# Fitting a small helical binder to a glutaredoxin

Let's begin with a tyrosine. It sits beside a proline on a helix of our target, a glutaredoxin from Gammaproteobacteria, and offers both an aromatic ring to lean on and a hydroxyl for hydrogen bonding. Facing it is a minibinder of 70 residues.

Here is the target: MMALYHFETCPYCHKVRHFLGQHALAIELRDTANDVTAKSELIAGGGRHRVPCLRIQKPDDTVEWLFESDDIIAYLKAWLSAH

And here is the starting binder: NKDSREIRDGVAYMVRYYVRRFYRKYGDPRGAARLARRIRARARRLARDPRLSSQEFFNELFDYIQRLLQ

This is the structural model for those sequences.
């Protein structure tokens, strides 16, 4: 299960959202600018307010916080190839 | 080293976005102009900081803008 932590005006967040739209990926978006819960979750799990960040919940309930737009896009490309 | 094209385009977008929202909310062109100047001034200072990547630059600028609007 994946969620993208972002804010609207972040250009690198836009880069990831554009990729999601190009591939019709229905990944939950969490707005860290307007949703204090989303911001708090990112800080608690990811260590600081840095976006874009992809939260990946694995089958064993562990969570990975993946930063950097290019790394996120590479992960999503590999995920698409496997699914 | 920051990508100067991405920095310029991103700053222009952030200024346009927040200044438009400010003006629509308050109808205050002088306040809108002050906001634009403050965002651009902080962006210039942040762009000179060699410790910041382009992504860190925009996260820092966003945090500054939120403090201005509070």
């Amino acid at each position: 299960m994946m969620a993208l932590y972002h804010f609207e005006t972040c250009p690198y967040c836009h880069k990831v959202r554009h990729f999601l739209g190009q591939h019709a990926l229905a990944i939950e978006l969490r707005d860290t600018a307007n949703d204090v819960t989303a911001k708090s979750e990112l800080i608690a799990g990811g260590g600081r307010h840095r976006v874009p960040c992809l939260r990946i919940q694995k089958p064993d309930d562990t969570v990975e916080w993946l930063f950097e737009s290019d790394d996120i896009i590479a992960y999503l490309k590999a995920w698409l190839s496997a699914h | 080293n920051k990508d100067s094209r991405e920095i310029r385009d991103g700053v222009a977008y952030m200024v346009r976005y927040y200044v438009r929202r400010f003006y629509r909310k308050y109808g205050d062109p002088r306040g809108a102009a002050r906001l634009a100047r403050r965002i651009r001034a902080r962006a210039r200072r942040l762009a000179r900081d060699p410790r910041l990547s382009s992504q860190e630059f925009f996260n820092e600028l966003f945090d500054y803008i939120q403090r201005l609007l509070q």

The structures and binding outcomes are all model predictions, and experiments might tell a different story.

Our tyrosine is the target's Y12, surrounded by binder residues E6, S54, Q55 and F58. The binder's first helix also lies against the target loop carrying E8 and T9, while its third helix meets the target's R48 through V51. Each round makes one mutation in the working design, the best binder so far.

## Q55E

The predicted grip of the Q55E variant tightens. On the binder's third helix, Q55 rests against target Y12 and E68, hydrogen bonding to E68 and the backbone of S69. Glutamate keeps the packing and the backbone bond, and adds a bond to the S69 side chain.

There are costs: the bond to E68 gives way to neighboring negative charges, binder Y17 loses its hydrogen bond to target E8, and binder E56 loses its salt bridge to target R48. Presumably a charged acceptor suits the serine well enough to compensate. We keep E55.

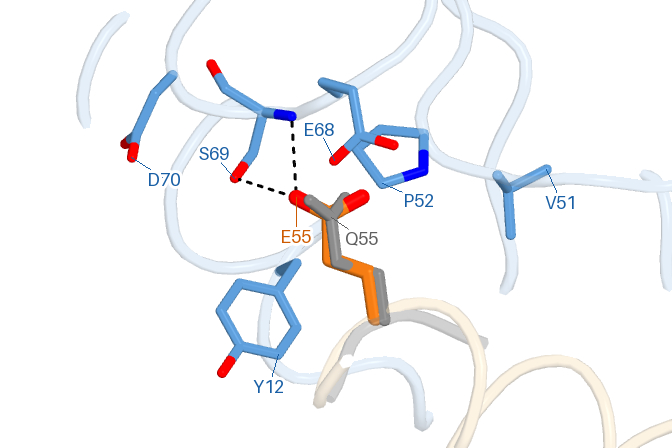
Q55E, with the old side chain in gray, the new in orange, and target residues including Y12, E68 and S69 in blue. Each close-up shows one of several predicted models, with close polar atoms joined by dashes; the text goes by what most predictions agree on, which may be fewer bonds.

## E56D

For E56D, predicted binding is higher. One step along the helix, glutamate lies against target R50, whereas the shorter aspartate only grazes it. Perhaps it helps to hold a negative charge near the arginine on a less flexible side chain, but these contacts don't explain the gain. D56 joins the working design.

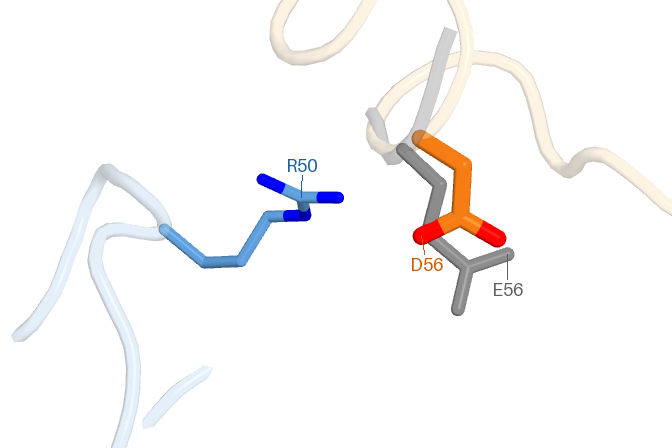
E56D beside target R50.

## Y17V

Y17V leaves modelled binding about the same. This first-helix tyrosine covers target E8 and T9, and valine reaches only T9. Meanwhile, E8 changes partners, losing a hydrogen bond from binder Y13 and gaining a salt bridge with binder R21. Those changes may cancel out. We stay with Y17.

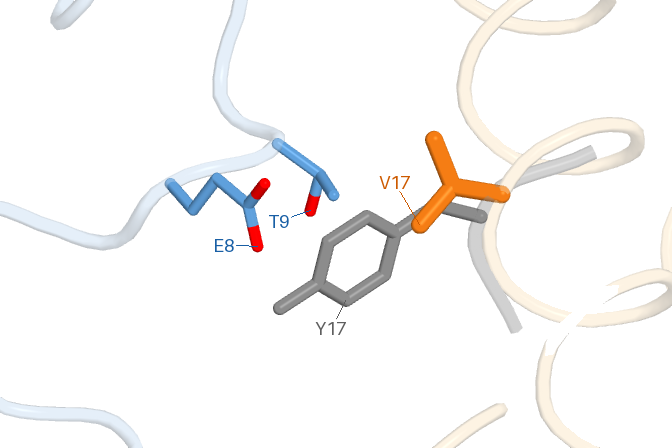
Y17V with target E8 and T9.

## D63E

Next comes the binder carrying D63E, which is predicted to outperform the working design. Aspartate, on the third helix, hardly reaches target H49. Glutamate carries the same charge one carbon farther out and hydrogen bonds to that histidine, so reach is the likely explanation. We carry E63 forward.

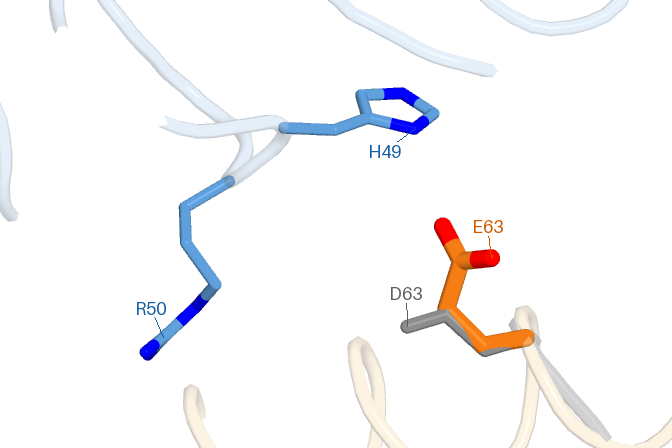
D63E near target H49 and R50.

## D56Y

The computed binding outlook for D56Y is strongly negative. In the current working design, binder D56 forms a salt bridge with target R50. Tyrosine instead lies against R50 and hydrogen bonds to target R48 and E68, while binder E55 gains contact with target P52.

Notice that new contacts need not add up to a better design. The lost charge pairing probably matters more, and the bulky ring may be hard to accommodate. D56 stays.

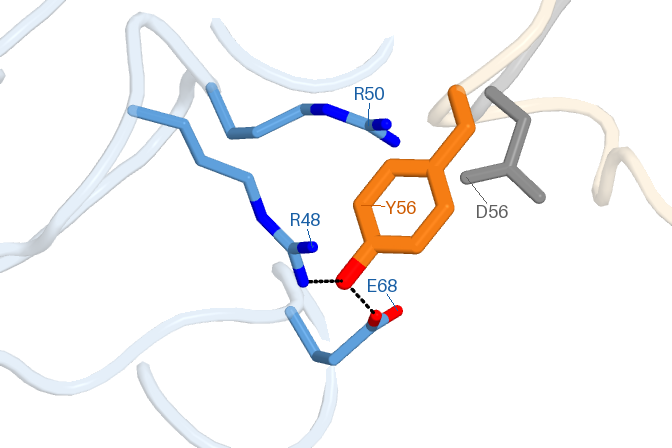
D56Y among target R48, R50 and E68.

## S54A

With S54A in place, the modelled binder appears to match the working design. Serine and alanine both touch target Y12 from the third helix, suggesting that the serine hydroxyl contributes little. A salt bridge also appears between binder E60 and target R50, without evident benefit. We retain S54.

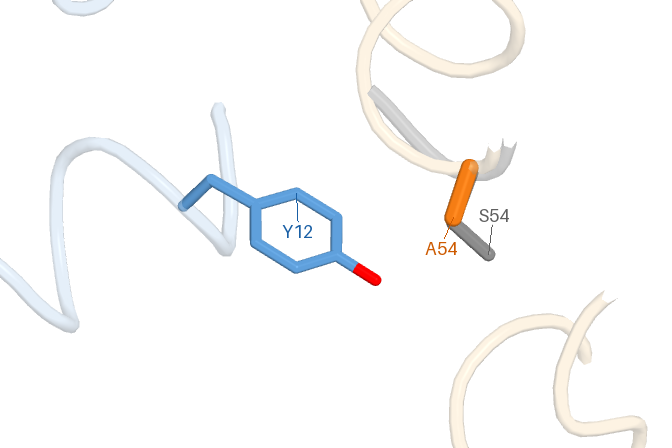
S54A next to target Y12.

## Y13N

The predicted grip of the Y13N variant loosens. From the first helix, binder Y13 hydrogen bonds to target E8 and rests on T9. Asparagine is polar too, but seems too short for either job: the bond disappears, and it only brushes T9. The bridge from binder E60 to target R50 appears again without making up the difference. We keep the tyrosine.

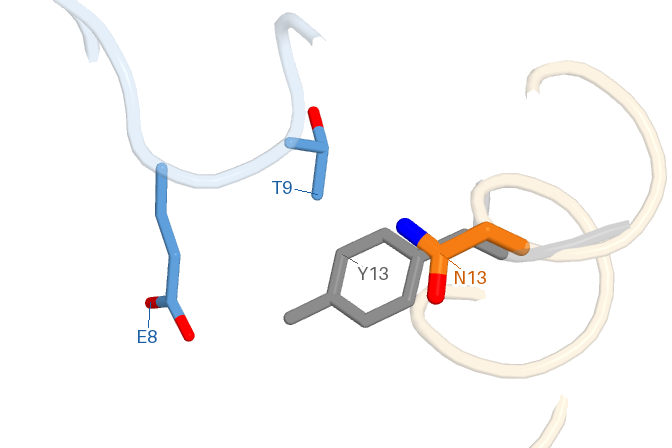
Y13N with target E8 and T9.

## F62L

For F62L, computed binding is lower. This third-helix phenylalanine nestles among target F7, A33 and H49, and leucine retains only F7. Elsewhere, binder Y13 loses its bond to target E8, and binder M14 slips off target T9. A hydrophobic side chain alone seems insufficient, since spanning these loops probably takes the breadth of the ring. F62 remains.

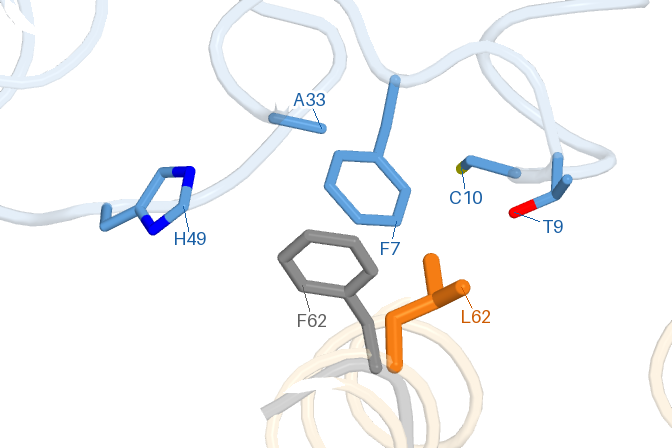
F62L amid target residues including F7, A33 and H49.

## F58Y

F58Y is predicted to weaken binding. On the third helix, either ring sits against target P11 and Y12, so the contacts leave the loss unexplained. One possibility is that the added hydroxyl gives up water without finding a hydrogen-bond partner. We stay with F58.

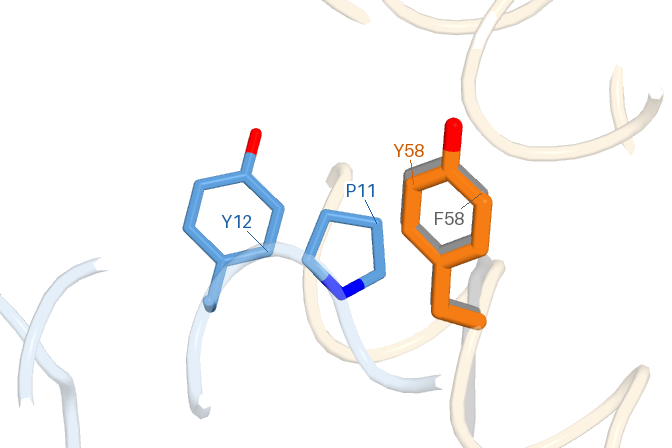
F58Y beside target P11 and Y12.

## E6N

Now take the binder carrying E6N, which roughly matches the working design in predicted binding. Early in the first helix, glutamate both hydrogen bonds to target Y12 and leans against it. Asparagine keeps just the bond, while binder E60 pairs with target R50. The negative charge at binder position 6 therefore looks dispensable, but with nothing gained, we don't adopt the mutation.

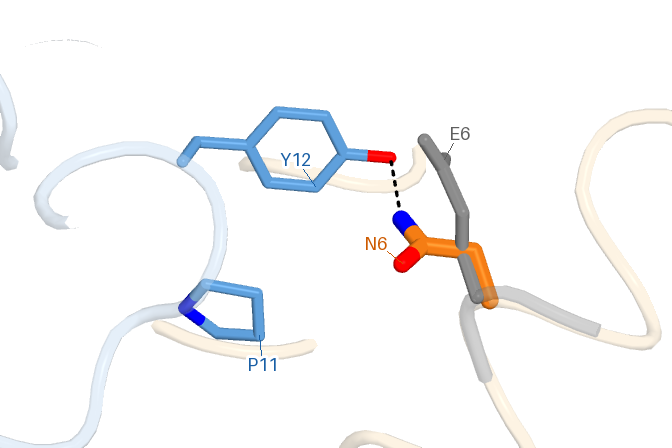
E6N near target P11 and Y12.

## Y17R

The modelled outlook for Y17R is likely negative. Arginine makes a salt bridge with target E8 but gives up tyrosine's packing against E8 and T9. Its neighbors adjust: binder Y13 moves its hydrogen bond to the E8 backbone and picks up target P11 and H14, while binder M14 loses T9.

Remember that valine kept contact with T9 and was tolerated. Together, these rounds suggest that covering the threonine matters more than pairing with the acid. Y17 stays.

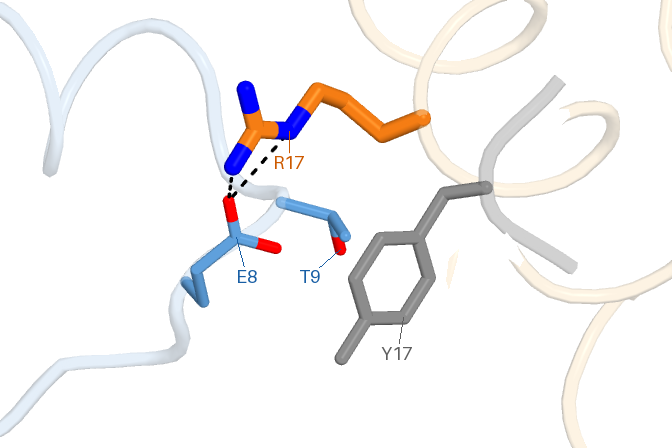
Y17R with target E8 and T9.

## Y13L

With Y13L in place, the binder is predicted to fall far short of the working design. Leucine cannot make tyrosine's hydrogen bond to target E8 and scarcely meets T9, which also loses contact with binder M14. Both a polar and a nonpolar replacement have now fared worse, so tyrosine's combination of reach, ring and hydroxyl is probably what counts. We hold on to Y13.

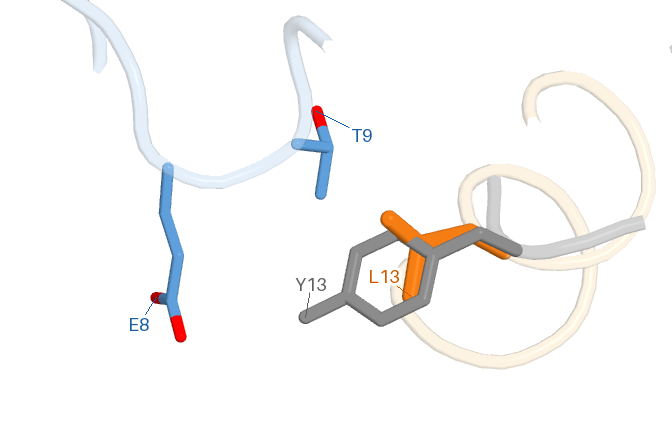
Y13L alongside target E8 and T9.

## F58N

The computed grip of the F58N variant loosens dramatically. A small polar amide replaces the ring that lies against target P11 and Y12, and the binder can no longer be placed reliably on the target, so we have no new contacts to interpret. Taken with F58Y, this suggests a hydrophobic anchor that tolerates polarity poorly. We keep F58.

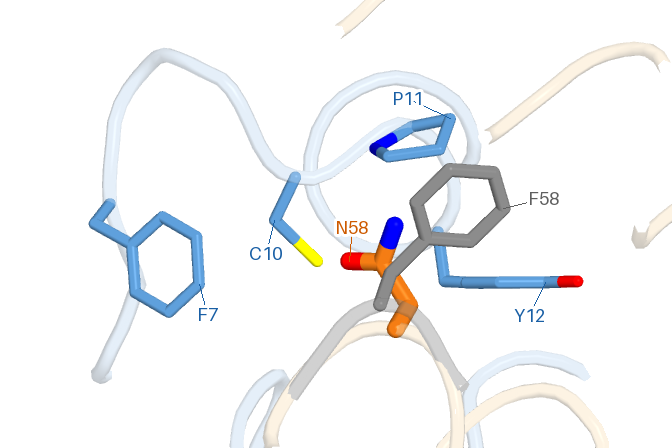
F58N with target F7, C10, P11 and Y12.

## Y64I

For Y64I, predicted binding is higher. Yet neither residue at this third-helix position makes lasting contact with the target, so the interface offers no direct explanation. Isoleucine might alter how the binder's own helices settle together, though that is conjecture. I64 enters the working design.

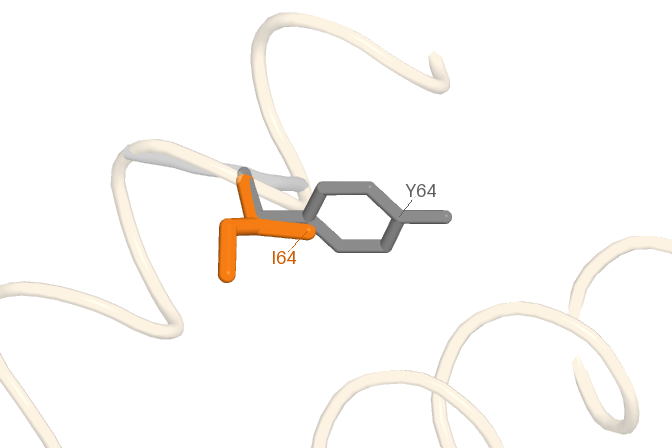
Y64I, with no target residue close enough to be drawn.

## R38E

R38E leaves expected binding essentially unchanged. This mutation reverses a charge on the binder's second helix, where neither side chain steadily engages the target, which is probably why it matters so little. R38 stays.

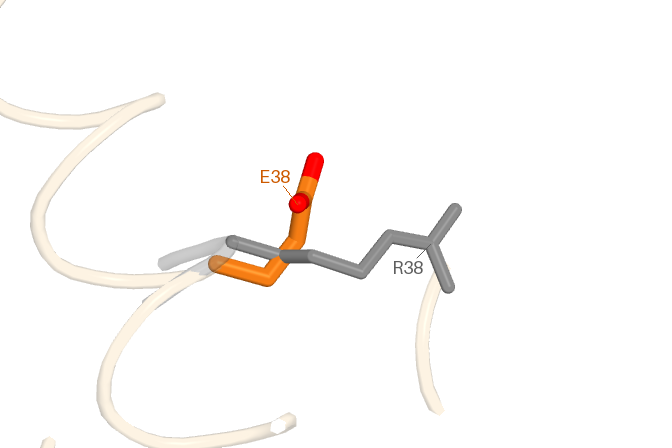
R38E, with no target residue near enough to appear.

## E6V

Consider the binder carrying E6V, which outperforms the working design in modelled binding. Valine gives up glutamate's hydrogen bond to target Y12, but still presses against that residue and now meets P11 too. Elsewhere, binder Y18 loses its hydrogen bond to target T9, and binder E55 loses a salt bridge it has acquired with target R50.

Asparagine also removed the charge here and brought no gain, so the benefit plausibly comes from fitting a nonpolar side chain against the proline and tyrosine rings. We adopt V6.

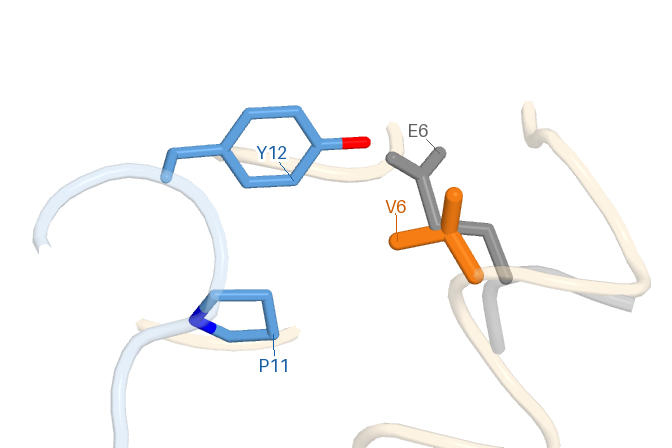
E6V beside target P11 and Y12.

## Y26H

The predicted outlook for Y26H is likely neutral. Although this position belongs to the binder's first helix, neither tyrosine nor the smaller histidine stays in touch with the target, which is consistent with the lack of effect. We leave Y26 in place.

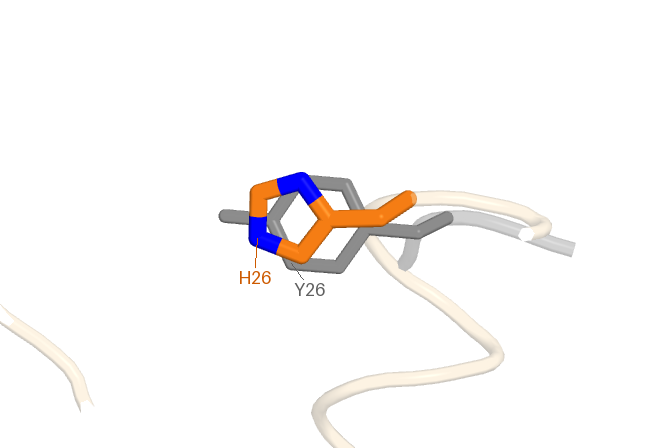
Y26H, with no target residue within drawing range.

## E6V, Q55E, E56D, D63E and Y64I together

The best design overall carries these five mutations. It is predicted to bind far better than the starting binder, and its interface is modelled with confidence.

Here is its sequence: NKDSRVIRDGVAYMVRYYVRRFYRKYGDPRGAARLARRIRARARRLARDPRLSSEDFFNELFEIIQRLLQ

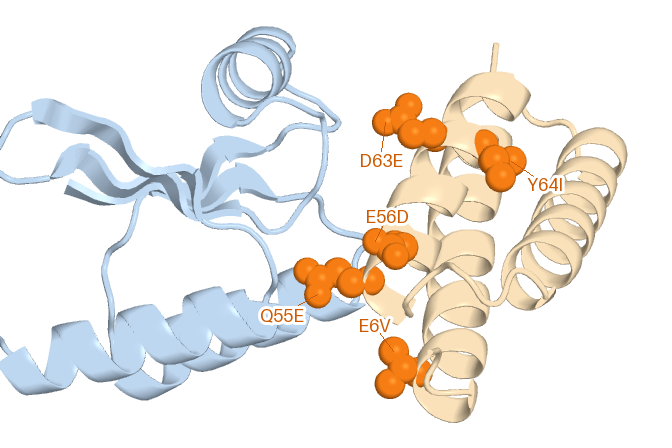
The whole final complex, with the target in pale blue, the binder in pale orange, and side chains that differ from the start as orange spheres.

So what does this target want? At its P11 and Y12, the predictions favor nonpolar cover, from phenylalanine at binder position 58 and valine at 6, with a small residue sufficient at 54. They favor another phenylalanine at 62, spanning target F7, A33 and H49. At the target's E8 and T9, they prefer binder Y13 to supply both a hydrogen bond and packing, with binder M14, Y17 and Y18 gathered around the threonine.

Along the third helix, they favor acids of suitable length: binder E55 for target S69, D56 for target R50, and E63 for target H49. Binder N59 bonds to the backbone of target V51, though no round tests it, and binder I64 is favored without steady contact.

Finally, the predictions argue against adding polarity at binder position 58, shrinking the rings at 13 or 62, putting a bulky neutral ring at 56, or trading the packing at 17 for a salt bridge.